Designing a minibinder against an EthD domain-containing protein

How does a small protein grip a surface that mixes exposed backbone, greasy side chains and positive charge? This site, on an EthD domain-containing protein from unclassified Candidatus Rokubacteria, offers all three, and any polar group stripped of water needs a new partner.

The target sequence: MIGQAVLAIWFGIDPAGLEDFDRWYARQHLPERLSVPGFLRGRRYAAVGEGPPFFTLYELDDGSVATSAAYLERLNHPTDWTRRVLPTFRHMLRNPYRRLAASPGDRWARHLATVRITPAAGHEPAVRRAHEGEALAALARQPGVVGAATYESDTGGGAVQTEERKLIGGAVQAATPFLALLELADSGGAAAVGEFWRAWGGRLAADVTVDVYRLLYGLSWLRPEA

The starting binder, 89 residues long: MSIIEILIEILKSILSKKDKKKAKKLAKKLGKSLAKALLLLGKVHIKEMLKNFKDDGFGIFFIADDFTDEEFDIVSDAYVALREKVKKR

This is the structural model for those sequences.
Amino acid sequence: MIGQAVLAIWFGIDPAGLEDFDRWYARQHLPERLSVPGFLRGRRYAAVGEGPPFFTLYELDDGSVATSAAYLERLNHPTDWTRRVLPTFRHMLRNPYRRLAASPGDRWARHLATVRITPAAGHEPAVRRAHEGEALAALARQPGVVGAATYESDTGGGAVQTEERKLIGGAVQAATPFLALLELADSGGAAAVGEFWRAWGGRLAADVTVDVYRLLYGLSWLRPEA
Amino acid sequence: MSIIEILIEILKSILSKKDKKKAKKLAKKLGKSLAKALLLLGKVHIKEMLKNFKDDGFGIFFIADDFTDEEFDIVSDAYVALREKVKKR
């Protein structure tokens, strides 16, 4: 993982719009996002097994990128193609996240586990402390994990009404307060991740949702600011 | 030497001398995958991408499904090595 923040988006697409979404994301949307200052890498994933069918991840310089004037300018001036595609999104979960910790390296793995974590009431500081050190160290040692990063949602930023937000409609929800991202050598690593979180994190969390994704493609700058 | 040429050189150095045929085949496959990626990006954004490449920046469009799991791991390692080379310039 690179950068000090991510924008994480889980969603479905109306099947009738899927072909148009596929063309739009590669040809226009992903390059357009990466043209925003502070967007370092963008990745598209498809679900392996259950969970939201699609996941997209943007690695950012820091959390200020998600509220930057340059980013908001793009959100308020969607192209005609974007105006056609965004209404086909379904059940979107979307959060900017600030990075708490990361294992060394920036390797792309074929599979990614997304671990969405809701802390048990009153345990937010304990979950944060664990994600800053102990949980990351334990996750990075799990068999099949080749990279790990932990994040906390930027809940201090209010929802900004943008033209893109209006096009997606009312089904957009915030994701969980905490997120772990695990680069997996193969999809088999998901079982080990699930068992680890049940044993270690379950006392501190009210809910833990683990989904596994397979990388389809991505776009990266070779000289990210750092 | 272009960034893509450096990536191919790194890829070849990761593979042993015994795997010269495998290295050549994978380098060709990588070249086809990158060409496919440029077609996917479309005309509207190619100028913007090329402008960023000129400023010593380089965007790699990586299509994971073009590679087997073994090939993907090798290409991913080459990409990490390339990033470290570019980062140190």

The binder lays a strand along target residues 216 to 222. Its second and third helices meet the target helix around Pro31, while its fourth covers the loop from Asp106 to Arg110. All structures and outcomes here are computed, not measured, so real binding may differ. Each mutant is made from the best design so far and compared with it, and every replacement is in the binder.

1. Binder Phe61 rests on target Tyr217 and Leu219, and binder Phe72 on target Trp108, Ala109, Arg110 and Leu215. With Phe61Gly+Phe72Val, is predicted binding tightened or loosened? Greatly loosened, by the look of it. No reliable bound structure emerges. Removing two aromatic rings probably leaves hollows, though their effects cannot be separated.

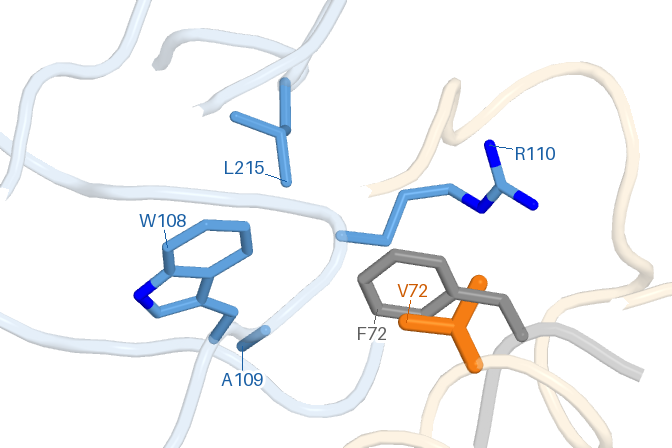
Phe72Val beside target Trp108, Ala109, Arg110 and Leu215, with the old side chain gray, the new one orange and target residues blue. Throughout, dashed lines are the polar contacts of just the one model drawn; the text goes by what most predictions agree on, which may be fewer bonds.

2. Ala64, in a binder loop, touches target Leu215 and hydrogen-bonds through its backbone to Arg110 and Leu216. Is Ala64His predicted to bind better, worse or the same? About the same. Histidine gives up those contacts and leans on target Tyr217, while the binder's strand picks up others. Gains and losses may cancel.

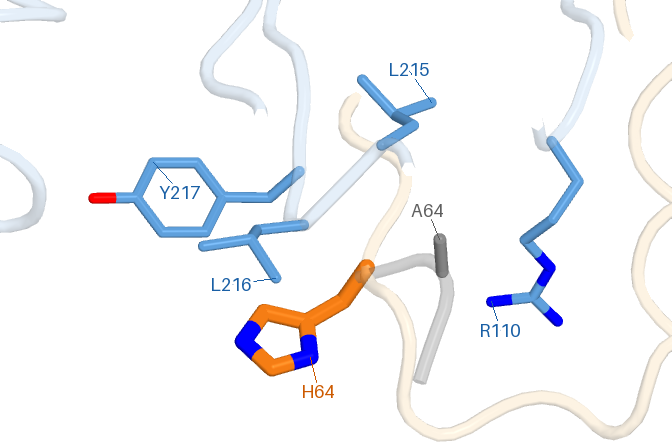
Ala64His near target Arg110, Leu215, Leu216 and Tyr217.

3. Binder His45 lies against target Arg27, Gln28 and Pro31, and binder Leu82 against target Leu222. Is His45Phe+Leu82Pro bad news for predicted binding? Yes, it is. The binder's placement becomes uncertain. Proline lacks the amide hydrogen a helix needs and may distort the fourth helix, but the phenylalanine could contribute too.

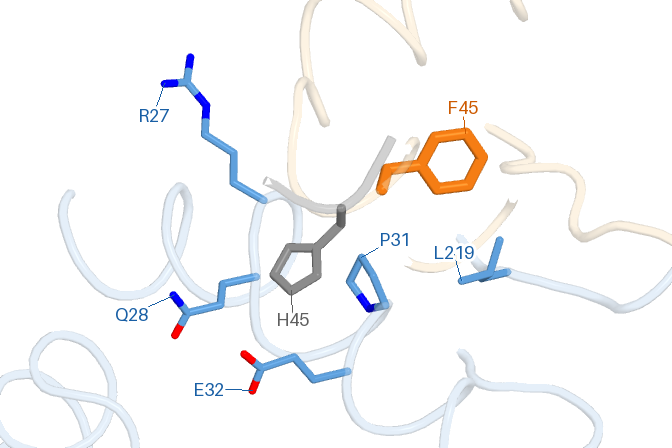
His45Phe near target Arg27, Gln28 and Pro31.

4. Binder Phe67 donates or accepts a backbone hydrogen bond at target Arg110. Binder Tyr79 touches target Trp108, Ser220 and Leu222, also hydrogen-bonding to Ser220. Does Phe67Ala+Tyr79Ile tighten or loosen the modelled grip? It loosens it sharply, leaving no trustworthy arrangement of the complex. Two rings and a hydroxyl disappear together, plausibly weakening both fold and interface.

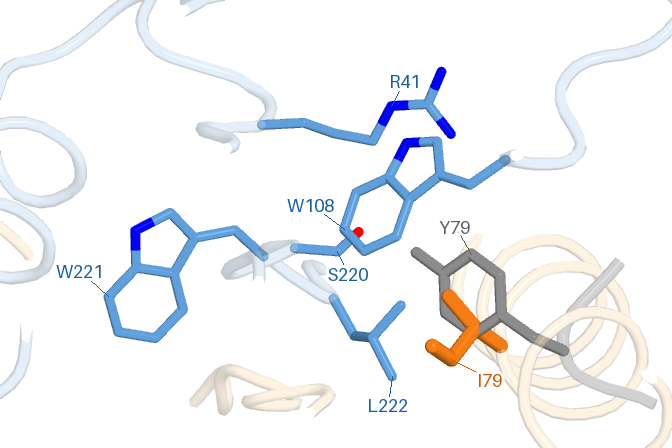
Tyr79Ile near target Trp108, Ser220 and Leu222.

5. Return to binder Ala64, beside target Arg110, Leu215 and Leu216. Should we expect Ala64Val to bind better, worse or the same? Worse. Valine keeps the backbone bonds and touches more of the target, yet binder Phe58 loses target Leu222 and binder Asn52 loses Trp221. Since histidine was tolerated, the trouble may be valine's branching next to the backbone rather than its size.

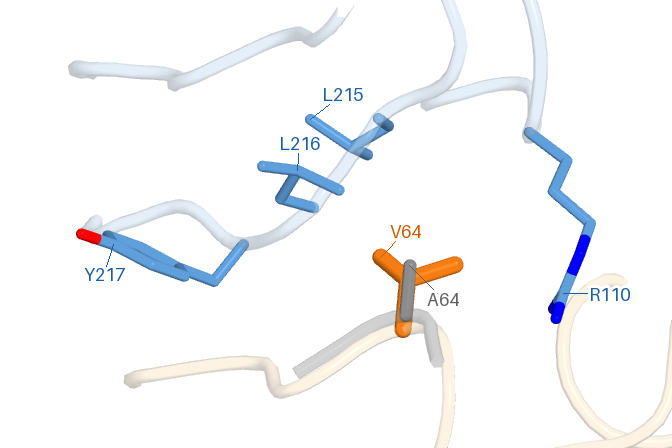
Ala64Val near target Arg110, Leu215 and Leu216.

6. Gly59, in the binder's strand, only grazes target Leu219, Ser220 and Trp221. Is Gly59Lys bad news for computed binding? No, neither good nor bad. Lysine reaches Leu219 and Trp221. Its hydrocarbon stem suits them, but bringing a charge near greasy groups may offset the benefit.

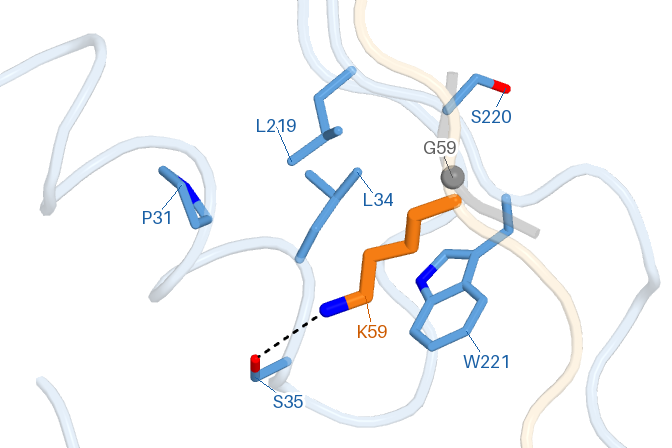
Gly59Lys near target Leu219, Ser220 and Trp221.

7. Binder Phe67 engages target Arg110 through its backbone alone. With Phe67Leu, is predicted binding tightened or loosened? Loosened, it appears. That bond survives, but binder Asp65 loses its salt bridge to Arg110. Perhaps the ring braces the binder's own loop, holding its neighbours in position.

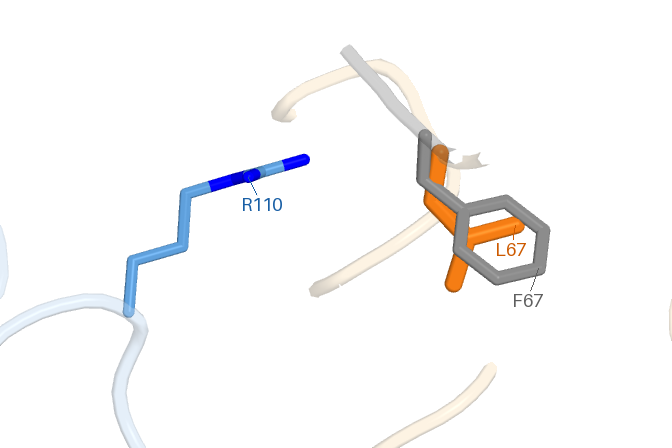
Phe67Leu beside target Arg110.

8. Now take Phe67Arg, at that same backbone contact with target Arg110. Is its predicted binding better, worse or the same? Worse. The bond again persists, but binder Ala64 loses its own bond to Arg110. With both a greasy and a charged substitute falling short, the loop seems to depend on phenylalanine's shape.

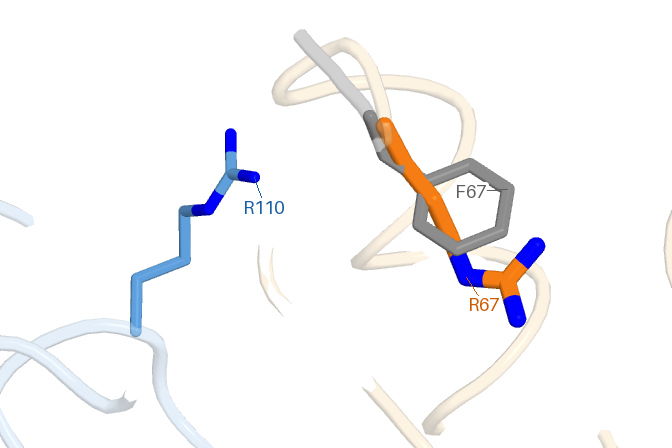
Phe67Arg beside target Arg110.

9. Binder Ile3 has no lasting contact with the target, whereas binder Phe61 covers target Tyr217 and Leu219. Is Ile3Tyr+Phe61Leu bad news for modelled binding? No, it makes little difference. Tyrosine stays clear of the target, and leucine keeps both partners. Hydrophobic bulk at 61 may be enough without a ring.

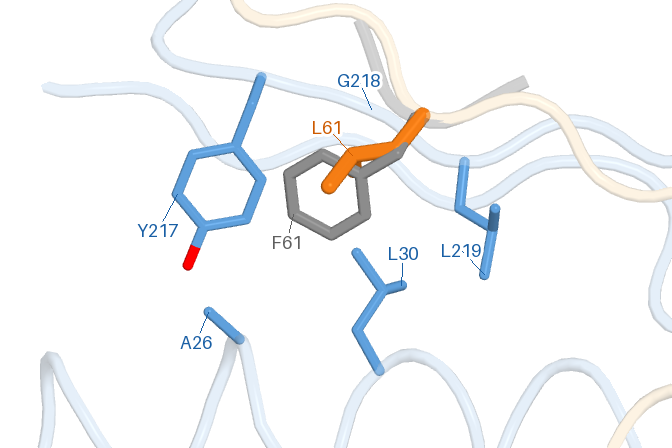
Phe61Leu near target Tyr217, Gly218 and Leu219.

10. Binder Ile60 pairs its backbone with target Ser220 and rests its side chain on Leu222. Does Ile60Asn tighten or loosen predicted binding? Seemingly neither. The backbone bond remains, although contact with Leu222 goes and binder Tyr79 loses its hydrogen bond to Ser220. Main-chain pairing is probably this position's chief contribution.

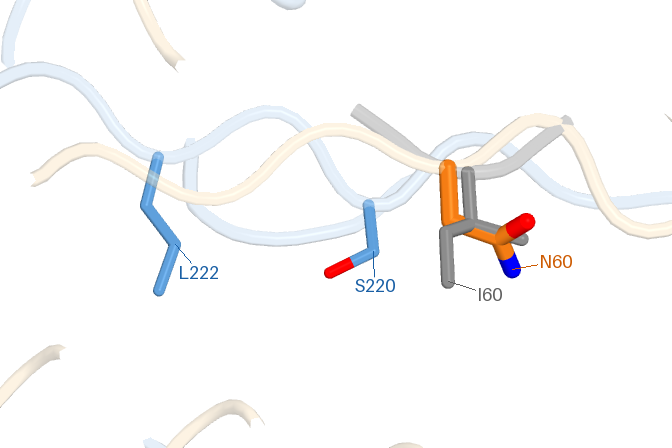
Ile60Asn near target Ser220 and Leu222.

11. Binder Gly59, remember, scarcely reaches target Leu219, Ser220 and Trp221. Is Gly59Leu expected to bind better, worse or the same? Better, and it becomes the best design so far. Leucine settles against Leu219 and Trp221. Lysine reached the same pair without benefit, so the gain likely comes from covering them with a wholly nonpolar side chain.

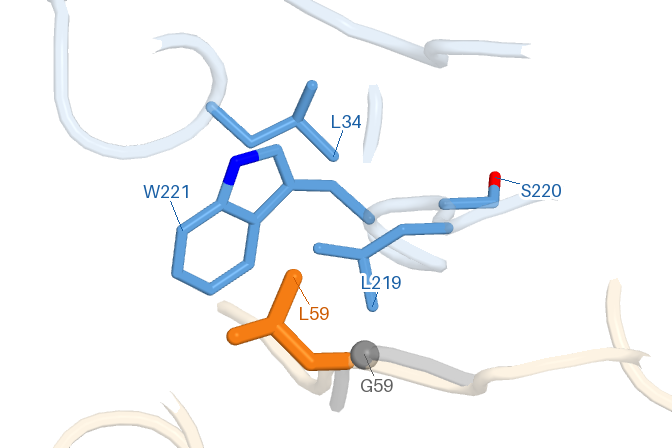
Gly59Leu near target Leu34, Leu219 and Trp221.

12. In this design, binder Ile3 just brushes target Leu222, and binder Phe72 spans target Trp108, Ala109, Arg110 and Leu215. Is Ile3Tyr+Phe72Met bad news for predicted binding? Yes. Tyrosine makes no lasting contact, and methionine keeps only Arg110. Ile3Tyr was tolerated in an earlier pair, so suspicion falls on losing the broad ring at 72, though neither replacement is tested alone.

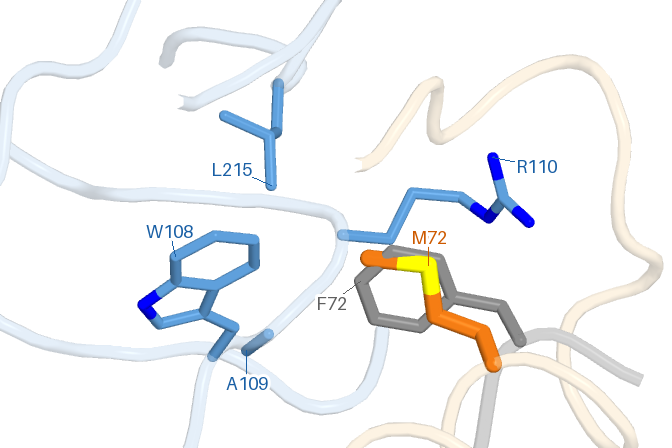
Phe72Met near target Trp108, Ala109, Arg110 and Leu215.

13. Binder Leu59 sits on target Leu219 and Trp221, while binder Phe62 touches target Trp108 and pairs its backbone with Gly218. With Leu59Tyr+Phe62Glu, is computed binding tightened or loosened? Greatly loosened, by the look of it. Those contacts all persist, and tyrosine adds target Leu34, so contacts alone do not explain it. Burying glutamate's charge against Trp108 could be costly, or tyrosine could crowd its site.

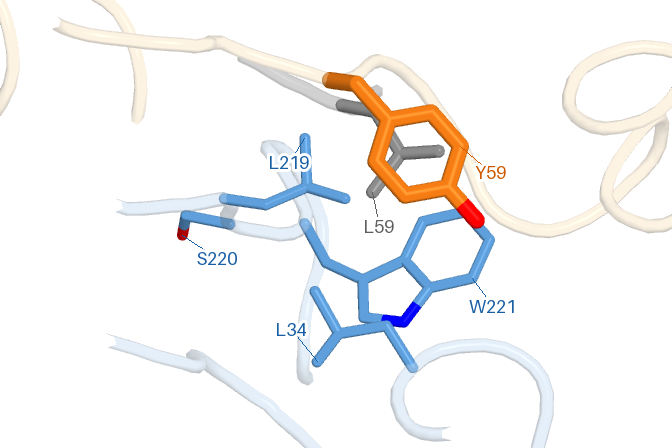
Leu59Tyr near target Leu34, Leu219 and Trp221.

14. Phe53, in the binder's third helix, has no dependable contact with the target. Is Phe53Gln predicted to bind better, worse or the same? Better, so it joins Leu59 in the best design so far. Glutamine lies against target Trp221 and hydrogen-bonds to Arg223, which binder Asp55 now touches too. A flexible stem ending in an amide seems to suit this meeting of aromatic and charged surface.

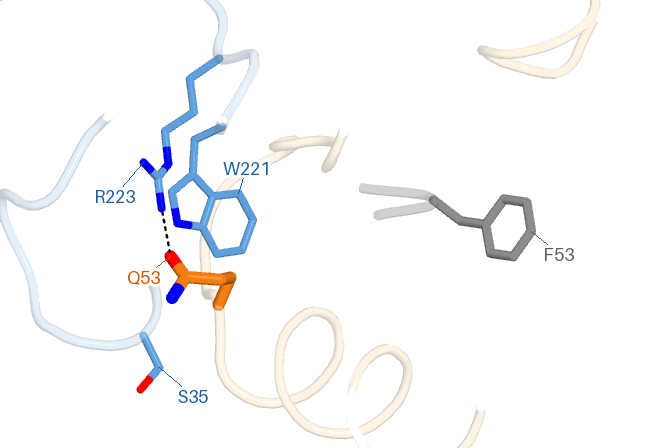
Phe53Gln near target Ser35, Trp221 and Arg223, with the old binder laid onto the new pose.

15. Binder Leu50 touches target Trp221, and binder Ile63 skims target Leu216 and Tyr217. Is Leu50Tyr+Ile63Pro bad news for modelled binding? No, it is good news, and both are carried forward. Each keeps much the same contacts, but binder Gln53 gains hydrogen bonds to the backbone of target Leu34 and Val36, while salt bridges to Arg107 and Arg110 are lost. Tyrosine may reposition the helix, or proline stiffen the loop; we cannot tell which matters.

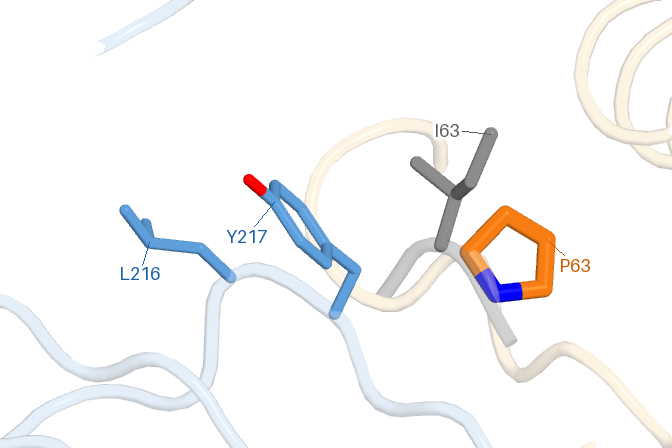
Ile63Pro near target Leu216 and Tyr217.

16. Binder Phe58 pairs its backbone with target Leu222. Does Phe58Tyr tighten or loosen predicted binding? Apparently neither, so phenylalanine stays. The backbone bond is unchanged, and the added hydroxyl finds no partner on the target, which probably explains the indifference.

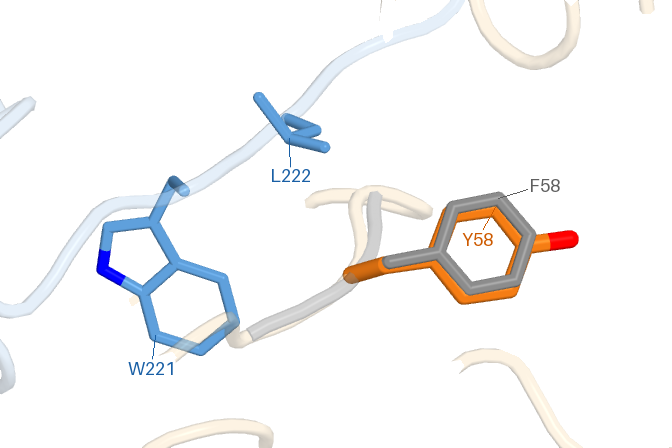
Phe58Tyr near target Trp221 and Leu222.

17. Binder Leu41 and His45 both now touch target Pro31. Should we expect Leu41Ile+His45Arg to bind better, worse or the same? Better, and both are kept. Each retains Pro31, and arginine also reaches target Gln28. Its longer side chain may cover this helix more fully, but isoleucine could be responsible for some or all of the gain.

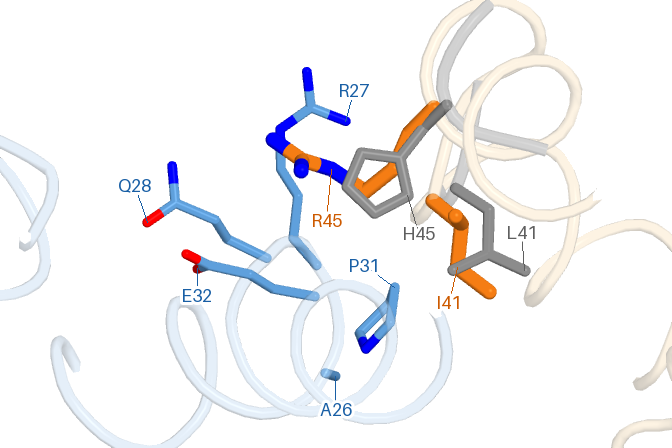
Leu41Ile+His45Arg near target Arg27, Gln28 and Pro31.

That mutant is the best overall, carrying Leu41Ile+His45Arg+Leu50Tyr+Phe53Gln+Gly59Leu+Ile63Pro. It is predicted to bind far better than the starting design, with a confidently modelled interface.

The final sequence: MSIIEILIEILKSILSKKDKKKAKKLAKKLGKSLAKALLLIGKVRIKEMYKNQKDDGFLIFFPADDFTDEEFDIVSDAYVALREKVKKR

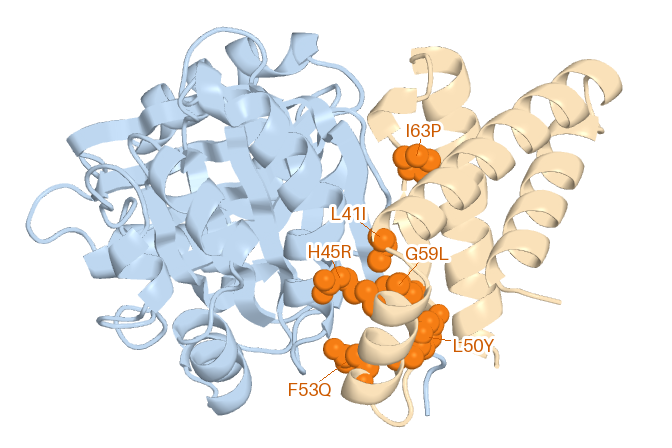
The whole final complex, with the target pale blue, the binder pale orange and side chains that differ from the start as orange spheres.

What, then, does this target want? The predictions favor a binder strand whose backbone, at 58, 60, 62 and 64, pairs with target Leu222, Ser220, Gly218 and Leu216. Over target Leu219 and Trp221 they favor leucine at binder position 59, with a hydrophobic residue at 61 and glutamine at 53 to reach nearby polar groups. Positions 58 and 60 appear more forgiving. Tyr50 with Pro63, and Ile41 with Arg45, are favored as pairs.

Around target Trp108, the predictions favor keeping binder Phe62, Phe72 and Tyr79, although that evidence comes from paired replacements, and they support Phe67 in the loop directly. Binder Asp69, Asp77 and Arg83 complement target Arg110, Arg107 and Asp106 in the final model, but are never varied. The predictions disfavor valine at 64 and leucine or arginine at 67. Less certainly, they warn against stripping aromatic bulk from the interface, placing a charge at 62 or putting proline in the fourth helix.